Designing a nanobody against Gin

The target is Gin, the inhibitor of sigma-G from Bacillales: MTSIIDRMISINNYKNKVKWCVICDQGWVEILKEAKSNKLILCCSECESTWEHPNYVHNAEKASSTDELLVEPDDDEIKHWEKYIIER

The starting nanobody, numbered sequentially along its chain, is: EVQLVESGGGLVQPGGSLRLSCAASGFTDNSYIMAWFRQAPGKEREGVSGIWVPDGITYYADSVKGRFTISSDNAKNTVYLQMNSLRPEDTAVYYCARDPRKIFRFYDESFFDYWGKGTLVTVSS

Here is the predicted structure of the unmutated complex.
């Protein structure tokens, strides 16, 4: 049985977590990458709200959305944002 | 009500081929990820292949690259897994799963909310 609680228990599988989502309160905001542009983006894995920079992820009014497919970046790609990651 | 229904499983000899289908109904999202997972007896369920619909971007587990092909027929709301050069190690129950989000993490089952009941593939001489 998969539930919201079961997904929250498995949240240690999320990489590059920055903040618990202030929009949906259901998932982690992670550092992800747009597949086409290779641009880094902050995105909630549950509701897909996005932010352009880790400094803004606490601010619901700066949240946006994207139509782009998102993928996980390599460790080298996120090196300049490592300090924002809460845990692996 | 939403539903995923797998079909096409069966018994084949090593080296043989099967094509699995996953028919989706009741979903309203225009873009989504569909993935195939499999669970062999006594093992944990593992990701096999994924596709982002409608753009058709695909991913494969290393163990199936070059042998399996995932594809979609958007008009029929159906995703396929063509399995060629089958090996005894491919014996498993195959499940399709769907994630309405745009994050391509097909091998982690914890991100998929919707699941079919599975279809059995047996590869045996």
């Amino acid at each position: 049985m998969t539930s919201i609680i079961d997904r929250m228990i498995s949240i240690n599988n999320y990489k590059n977590k920055v903040k618990w989502c202030v929009i949906c309160d259901q998932g982690w905001v992670e550092i992800l990458k747009e597949a086409k542009s290779n641009k880094l983006i902050l995105c909630c894995s549950e509701c897909e709200s996005t932010w352009e920079h880790p400094n803004y992820v606490h601010n619901a009014e700066k949240a946006s959305s994207t139509d782009e497919l998102l993928v996980e970046p390599d460790d080298d790609e996120i090196k300049h944002w490592e300090k924002y990651i809460i845990e692996r | 009500e939403v539903q995923l229904v797998e079909s096409g499983g069966g018994l084949v000899q090593p080296g043989g081929s099967l094509r699995l289908s996953c028919a989706a109904s009741g979903f309203t999202d225009n873009s989504y990820i569909m993935a195939w997972f499999r669970q062999a007896p006594g093992k944990e369920r593992e990701g096999v292949s994924g596709i982002w619909v409608p753009d058709g971007i695909t991913y494969y587990a290393d163990s199936v690259k070059g042998r399996f092909t995932i594809s979609s027929d958007n008009a029929k709301n159906t995703v396929y897994l063509q399995m060629n050069s089958l090996r005894p190690e491919d014996t498993a129950v195959y499940y399709c799963a769907r994630d309405p989000r745009k994050i391509f993490r097909f091998y982690d089952e914890s991100f998929f909310d919707y699941w079919g009941k599975g279809t059995l593939v047996t590869v045996s001489s």

All structures and binding changes here are computed predictions, not laboratory observations.

Problem 1. The template is the best design so far, initially the starting nanobody. What do its CDR3 mutations D99→S and D108→V do to predicted affinity?

Solution. They raise it, and both enter the template. D108 only grazes target N13, whereas valine packs against it. Position 99 has no steady contact either way. Removing negative charges near an acidic surface may help, but neither mutation can be credited separately.

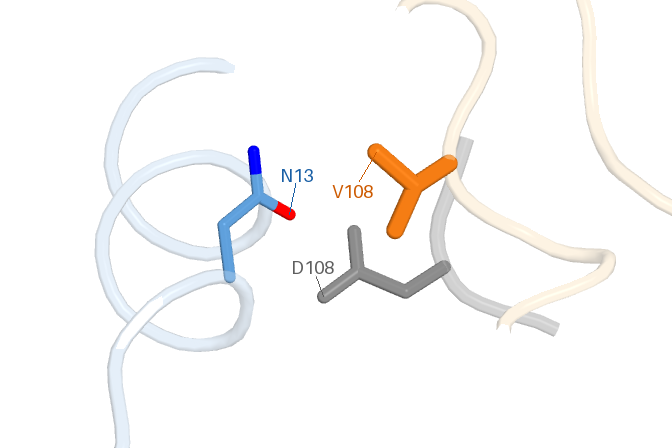
D108→V beside target N13, with the old side chain gray, the new one orange and the target blue. The close-ups each come from a single predicted structure, whose polar contacts are dashed; the text goes by what most predictions agree on, which may be fewer bonds.

Problem 2. Sort the CDR3 pair I103→Q and Y107→F by predicted binding: stronger, weaker or unchanged.

Solution. Weaker, so the template stays. I103 rests against target L32, C43, S45 and L70. Glutamine makes hydrogen bonds to C44, S45 and E48 but leaves L70, and the binder shifts. F107 lacks the hydroxyl that bonds to target E72. The new polar contacts apparently fail to repay these losses.

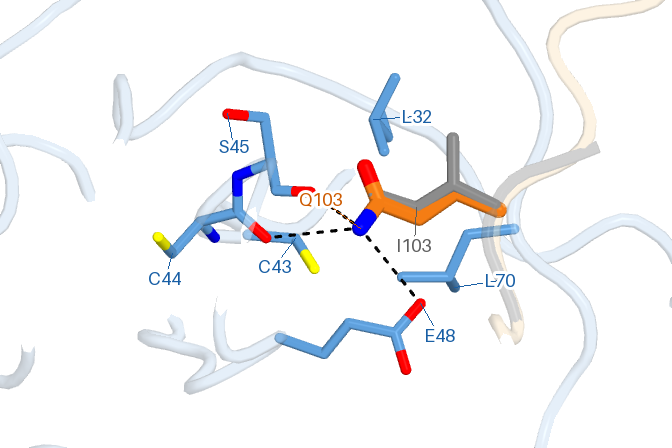
I103→Q among target L32, C43, E48 and L70.

Problem 3. True or false: with D55→T in CDR2 and F104→I in CDR3, the binder is predicted to bind less tightly.

Solution. True, by a large margin, and both are discarded. In the template, D55 forms a salt bridge with target K36, while F104 lies against L69 and V71 and bonds backbone to backbone with L70. The variant has no reliable docked structure, so the cause remains uncertain.

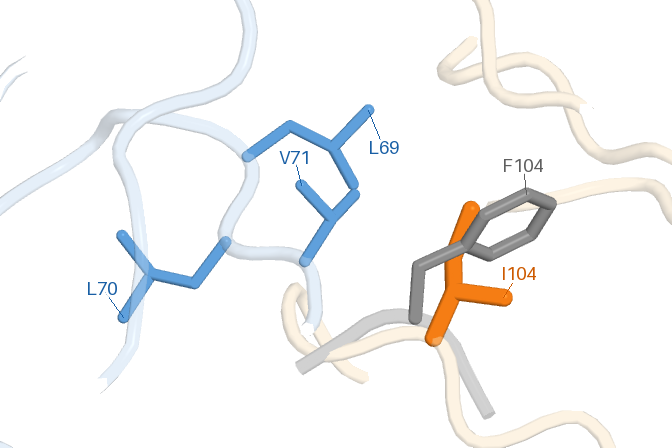
F104→I near target L69, L70 and V71.

Problem 4. A quick check on F111→Y in CDR3: predicted gain, loss or wash?

Solution. Gain, and Y111 joins the template. Phenylalanine has no steady contact here, while tyrosine brushes target E30 and S45. A hydroxyl may suit that polar edge, though such light contact explains little.

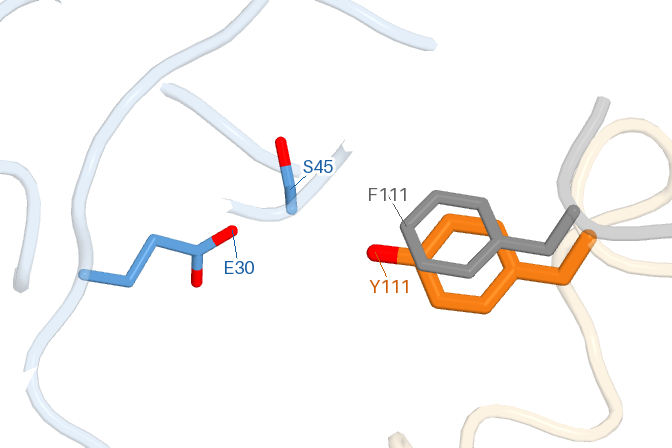
F111→Y beside target E30 and S45.

Problem 5. Up, down or flat: modelled binding after I57→F in CDR2 and K102→N in CDR3?

Solution. Down, so neither is kept. F57 retains contact with target L69 and also reaches V71. N102 keeps its backbone bonds to target E48 and L70 and adds a bond to the T66 backbone, but loses lysine's packing against E48, T66 and D67. Losing a long, positive side chain among acids is a plausible cause, though F57 may contribute.

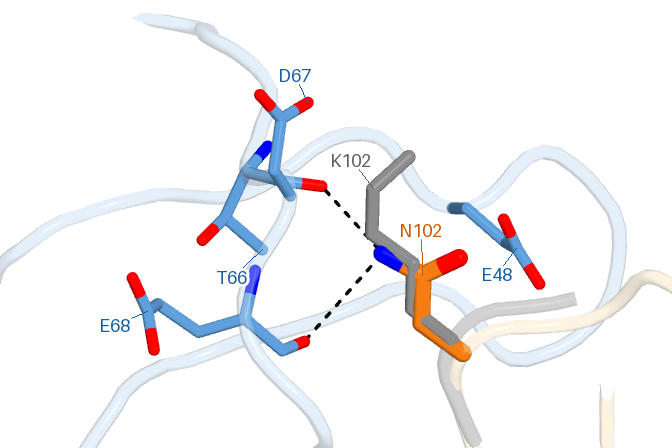
K102→N near target E48, T66 and D67.

Problem 6. Is the CDR3 pair I103→Y and V108→I bad news for predicted binding?

Solution. Yes, very bad news, and the template stands. No dependable binding arrangement emerges. V108 has no steady contact in this template, so the likelier culprit is tyrosine, which may be too bulky for the space between target L32, C43, S45 and L70.

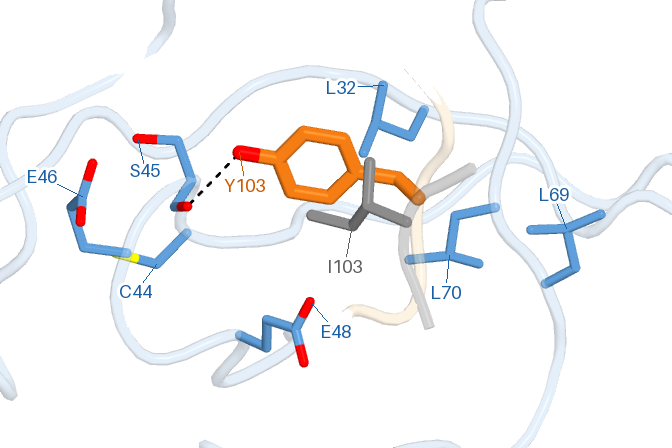
I103→Y near target L32, S45 and L70.

Problem 7. What do S31→R in CDR1 and K102→R in CDR3 do to predicted affinity?

Solution. They raise it, and both are carried forward. R31 just reaches target D67, where serine had no steady contact. R102 keeps the backbone bonds to target E48 and L70 and trades packing against E48 and T66 for a hydrogen bond to the D67 backbone. Arginine plausibly suits this acidic loop, but the contribution of each is unresolved.

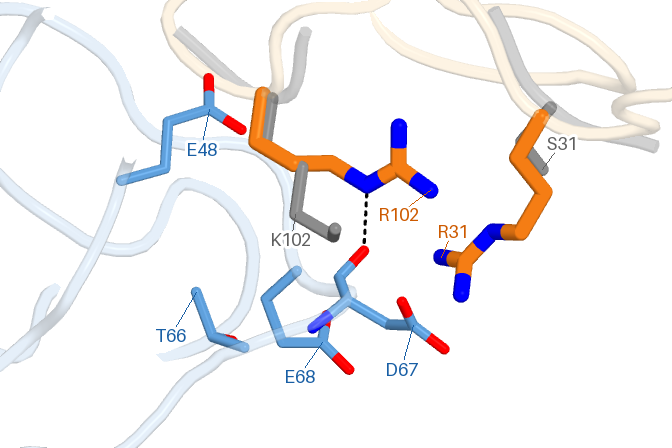
S31→R and K102→R near target E48, T66 and D67.

Problem 8. Sort F104→L in CDR3 by predicted binding: stronger, weaker or unchanged.

Solution. Weaker, so F104 stays. Leucine preserves both the packing against target L69 and the backbone bond to L70, so lost contacts do not explain the drop. The broad aromatic ring may cover this hydrophobic stretch better, which would also fit the F104→I result.

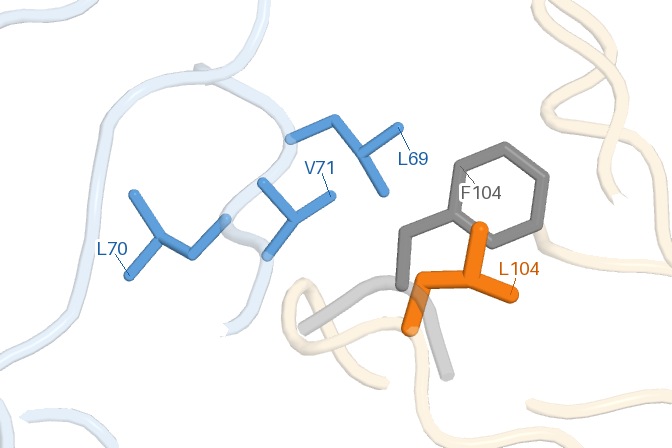
F104→L beside target L69, L70 and V71.

Problem 9. True or false: the CDR2 mutations W52→A and Y59→L are predicted to loosen binding.

Solution. False; predicted binding tightens, and both enter the template. A52 still touches target L69, while L59 gives up tyrosine's contact with V71. Binder D55 and R102 now also meet L69, and the I103 backbone bonds to target E48. Smaller side chains may let the loops settle differently, though neither mutation is tested alone.

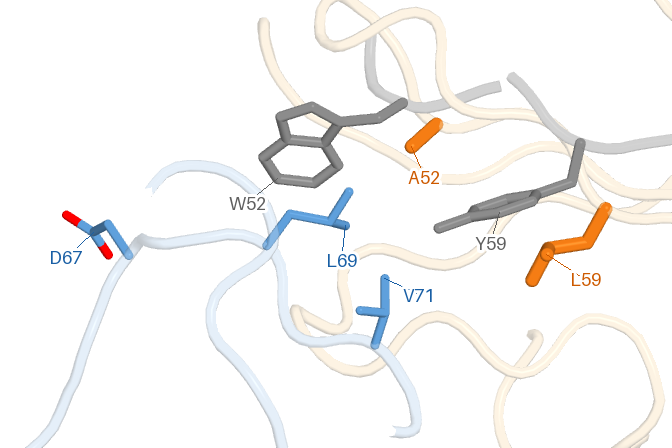
W52→A and Y59→L near target D67, L69 and V71.

Problem 10. A quick check on Y32→N in CDR1 and A52→W in CDR2: predicted gain, loss or wash?

Solution. Wash, so the template is unchanged. Position 32 has no steady contact with either side chain. The restored tryptophan packs against target L69, while binder D55 and R102 lose touch with it. L69 seems to accept different sets of neighbors, which casts doubt on W52→A as the sole source of the previous gain.

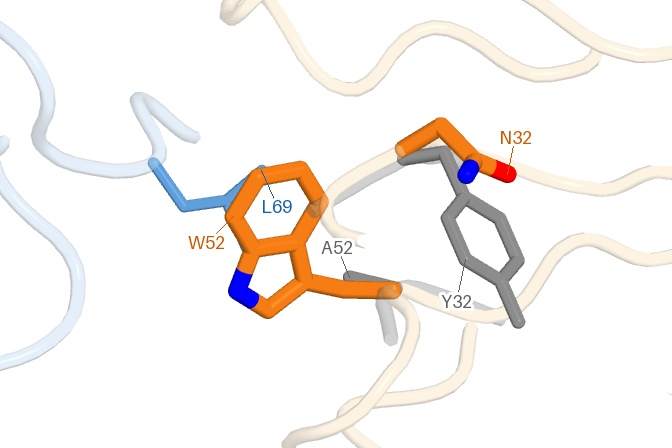
A52→W and Y32→N, with target L69.

Problem 11. Up, down or flat: modelled binding after R101→N in CDR3?

Solution. Sharply down, and R101 stays. Arginine forms a salt bridge with target E46, bonds to the S45 backbone and packs against E48. Asparagine merely grazes E48, and the backbone bond from binder I103 to E48 also disappears. This lone mutation suggests that the site needs arginine's reach and charge.

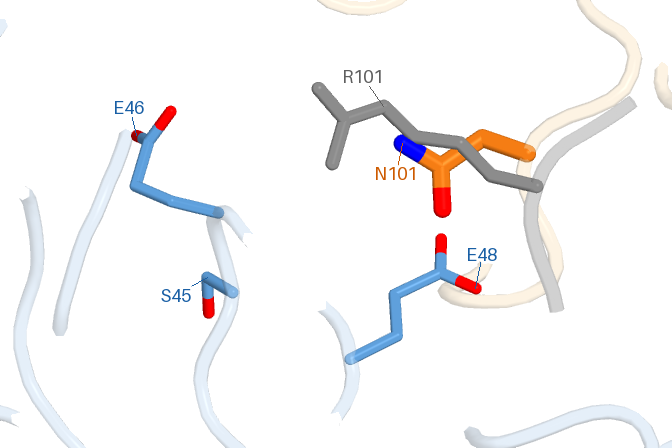
R101→N near target S45, E46 and E48.

Problem 12. Is G56→D in CDR2 together with R102→K in CDR3 bad news for predicted binding?

Solution. It is neither good nor bad, and neither is adopted. Position 56 has no steady contact before or after. Lysine loses the bond to the target's D67 backbone and the packing against L69, but forms a salt bridge with E48. The backbone bonds to E48 and L70 persist, so either long, positive residue appears to serve.

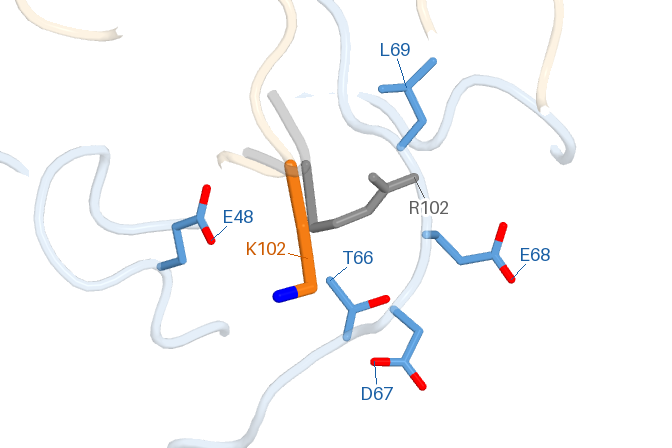
R102→K near target E48, T66, D67 and L69.

Problem 13. What do I33→V in CDR1 and R105→Y in CDR3 do to predicted affinity?

Solution. They lower it greatly, and both are dropped. R105 forms salt bridges with target E30 and E72 and hydrogen bonds with S45 and the N13 backbone. Tyrosine packs against Y14, L32 and E72 and bonds to E30, but offers no charge. The shorter V33 also loses contact with target L69, so both mutations may cost something.

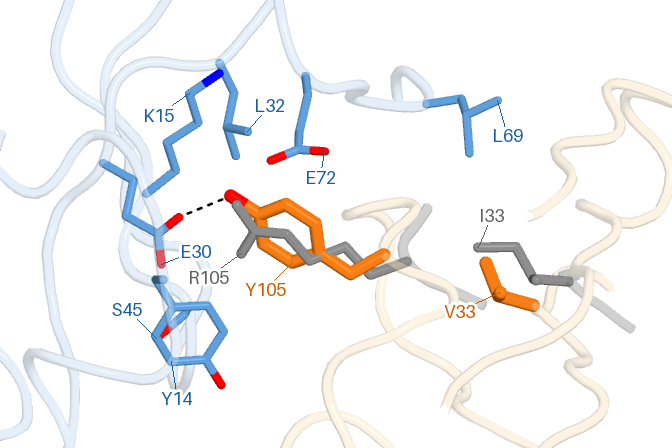
R105→Y and I33→V, with target Y14, E30, L32, L69 and E72.

Problem 14. Sort R105→N in CDR3 by predicted binding: stronger, weaker or unchanged.

Solution. Weaker, so arginine remains. Asparagine loses the salt bridges and only skims target N13 and E72. Binder F104 also loses contact with V71, and Y107 its hydrogen bond to E72. R105 therefore seems to help hold its neighbors against the target as well as pairing with the acids.

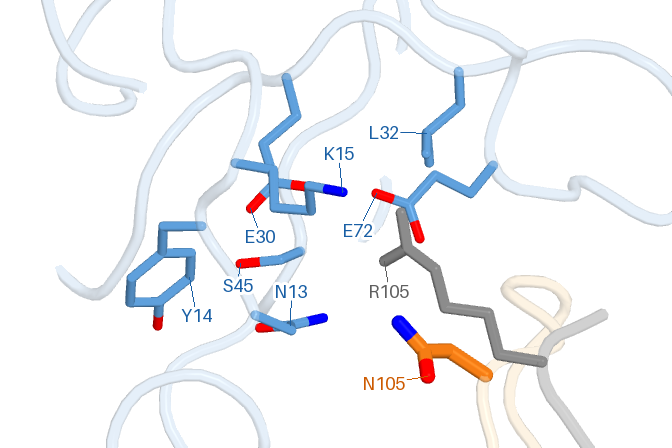
R105→N near target N13, E30 and E72.

Problem 15. True or false: the CDR3 pair R105→P and Y111→D is predicted to bind less tightly than the template.

Solution. True, far less tightly, and both are rejected. The complex cannot be modelled with confidence. Proline removes the charge that pairs with target E30 and E72 and may distort the loop. Aspartate replaces a light contact with target S45 and could bring a negative charge near those acids.

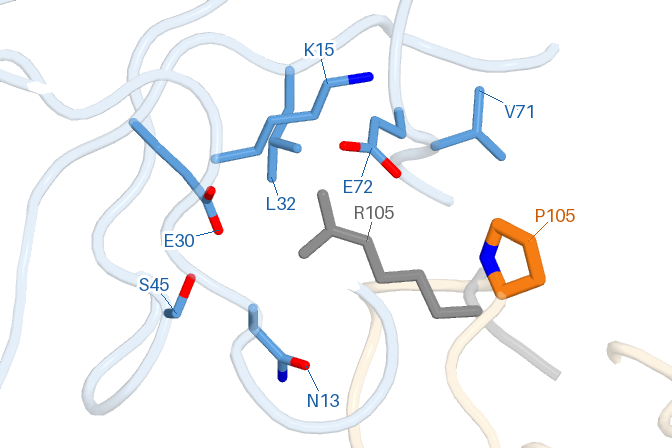
R105→P near target N13, E30 and E72.

Problem 16. A quick check on R105→E in CDR3: predicted gain, loss or wash?

Solution. Loss, and the template stands. Glutamate still packs against target E72, but its negative charge sits close to both E30 and E72, presumably turning attraction into repulsion. Binder I103 also loses contact with target L70. The drop is smaller than with the tyrosine or proline variants, though each of those carries a second mutation.

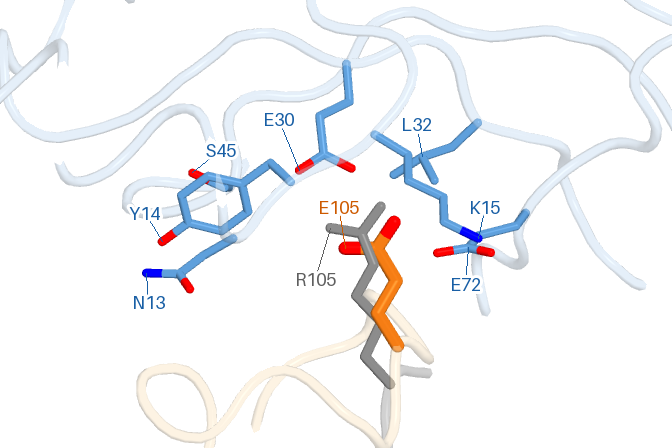
R105→E beside target E30, S45 and E72.

Problem 17. Up, down or flat: modelled binding after R101→H and V108→S in CDR3?

Solution. Far down, so neither is kept. Histidine is shorter than arginine and mostly uncharged, and it loses the bonds to target S45 and E46, only brushing E48. The bond from binder I103 to E48 goes too. This echoes R101→N, although S108 also gives up valine's packing against target N13.

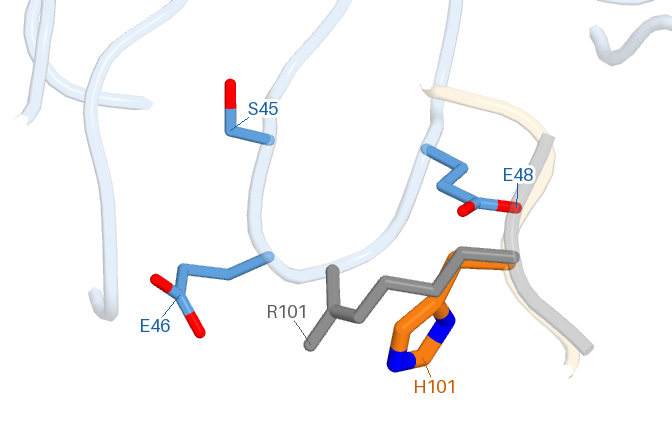
R101→H near target S45, E46 and E48.

Problem 18. Is R31→L in CDR1 bad news for predicted binding?

Solution. No, it is neutral, and R31 stays. Arginine bonds to the backbone of target D67, whereas leucine packs against that residue. A positive charge seems unnecessary here. Since R102→K also appears tolerated, the source of the gain in trial 7 remains unclear.

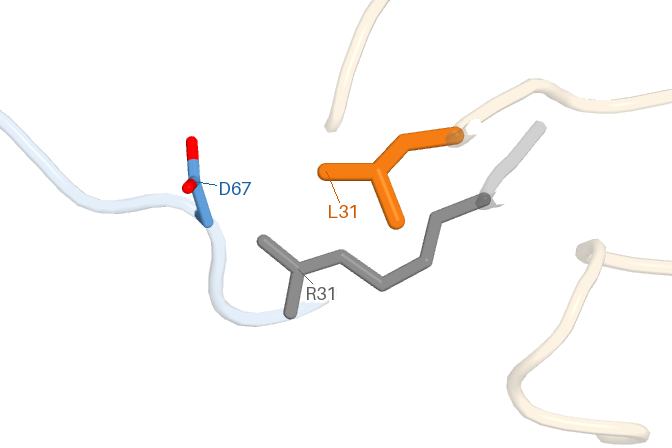
R31→L beside target D67.

Problem 19. What does G56→D alone, in CDR2, do to predicted affinity?

Solution. Nothing meaningful, and the template keeps glycine. Neither residue makes steady contact with the target. This supports reading trial 12 as two neutral mutations, with neither masking the other.

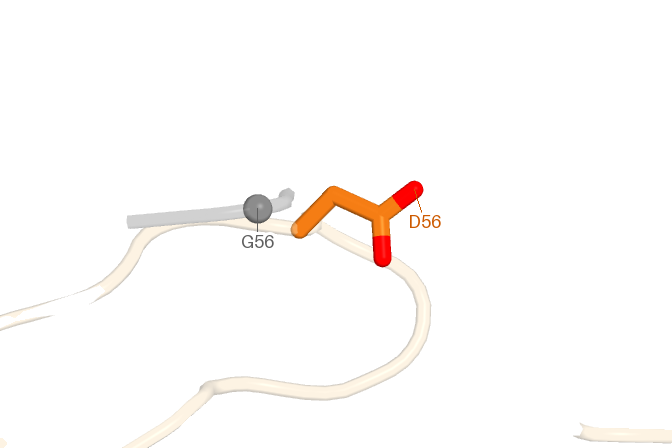
G56→D, with no target residue close enough to draw.

The best design is the template from trial 9, carrying S31→R, W52→A, Y59→L, D99→S, K102→R, D108→V and F111→Y. It is predicted to bind far better than the starting nanobody, with a confidently modelled interface.

Its sequence is: EVQLVESGGGLVQPGGSLRLSCAASGFTDNRYIMAWFRQAPGKEREGVSGIAVPDGITLYADSVKGRFTISSDNAKNTVYLQMNSLRPEDTAVYYCARSPRRIFRFYVESYFDYWGKGTLVTVSS

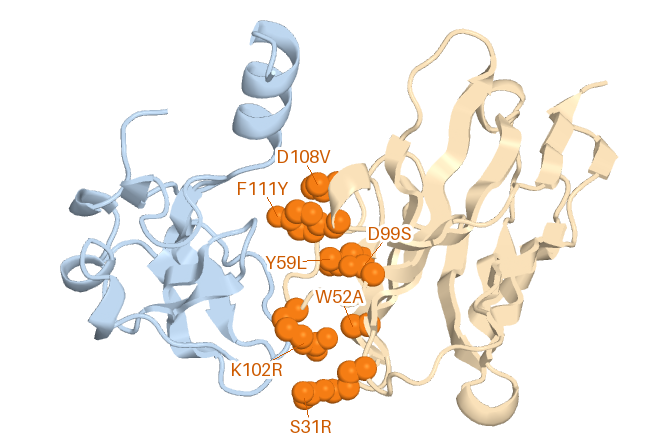
The final complex, with the target pale blue, the binder pale orange and the mutated side chains as orange spheres.

The predictions favor a binder whose CDR3 positions 101 to 105 carry the interface. Arginine is preferred at 101, facing target E46, and at 105, between target E30 and E72. Position 102 takes arginine or lysine, with its backbone bonded to target E48 and L70. Between these charges, the predictions favor isoleucine at 103, against target L32, C43 and L70, and phenylalanine at 104, over target L69 and V71.

Around this core, tyrosine is favored at 111. With less direct evidence, so are tyrosine at 107, bonding to target E72, valine at 108, against target N13, and isoleucine at 33 and 57, against target L69. Binder positions 31, 32, 52 and 56 appear more forgiving.

The predictions argue against neutral replacements at 101 or 105, an acid at 105, and loss of the ring at 104. Paired mutations also caution against a polar or bulky residue at 103 and a short, neutral one at 102.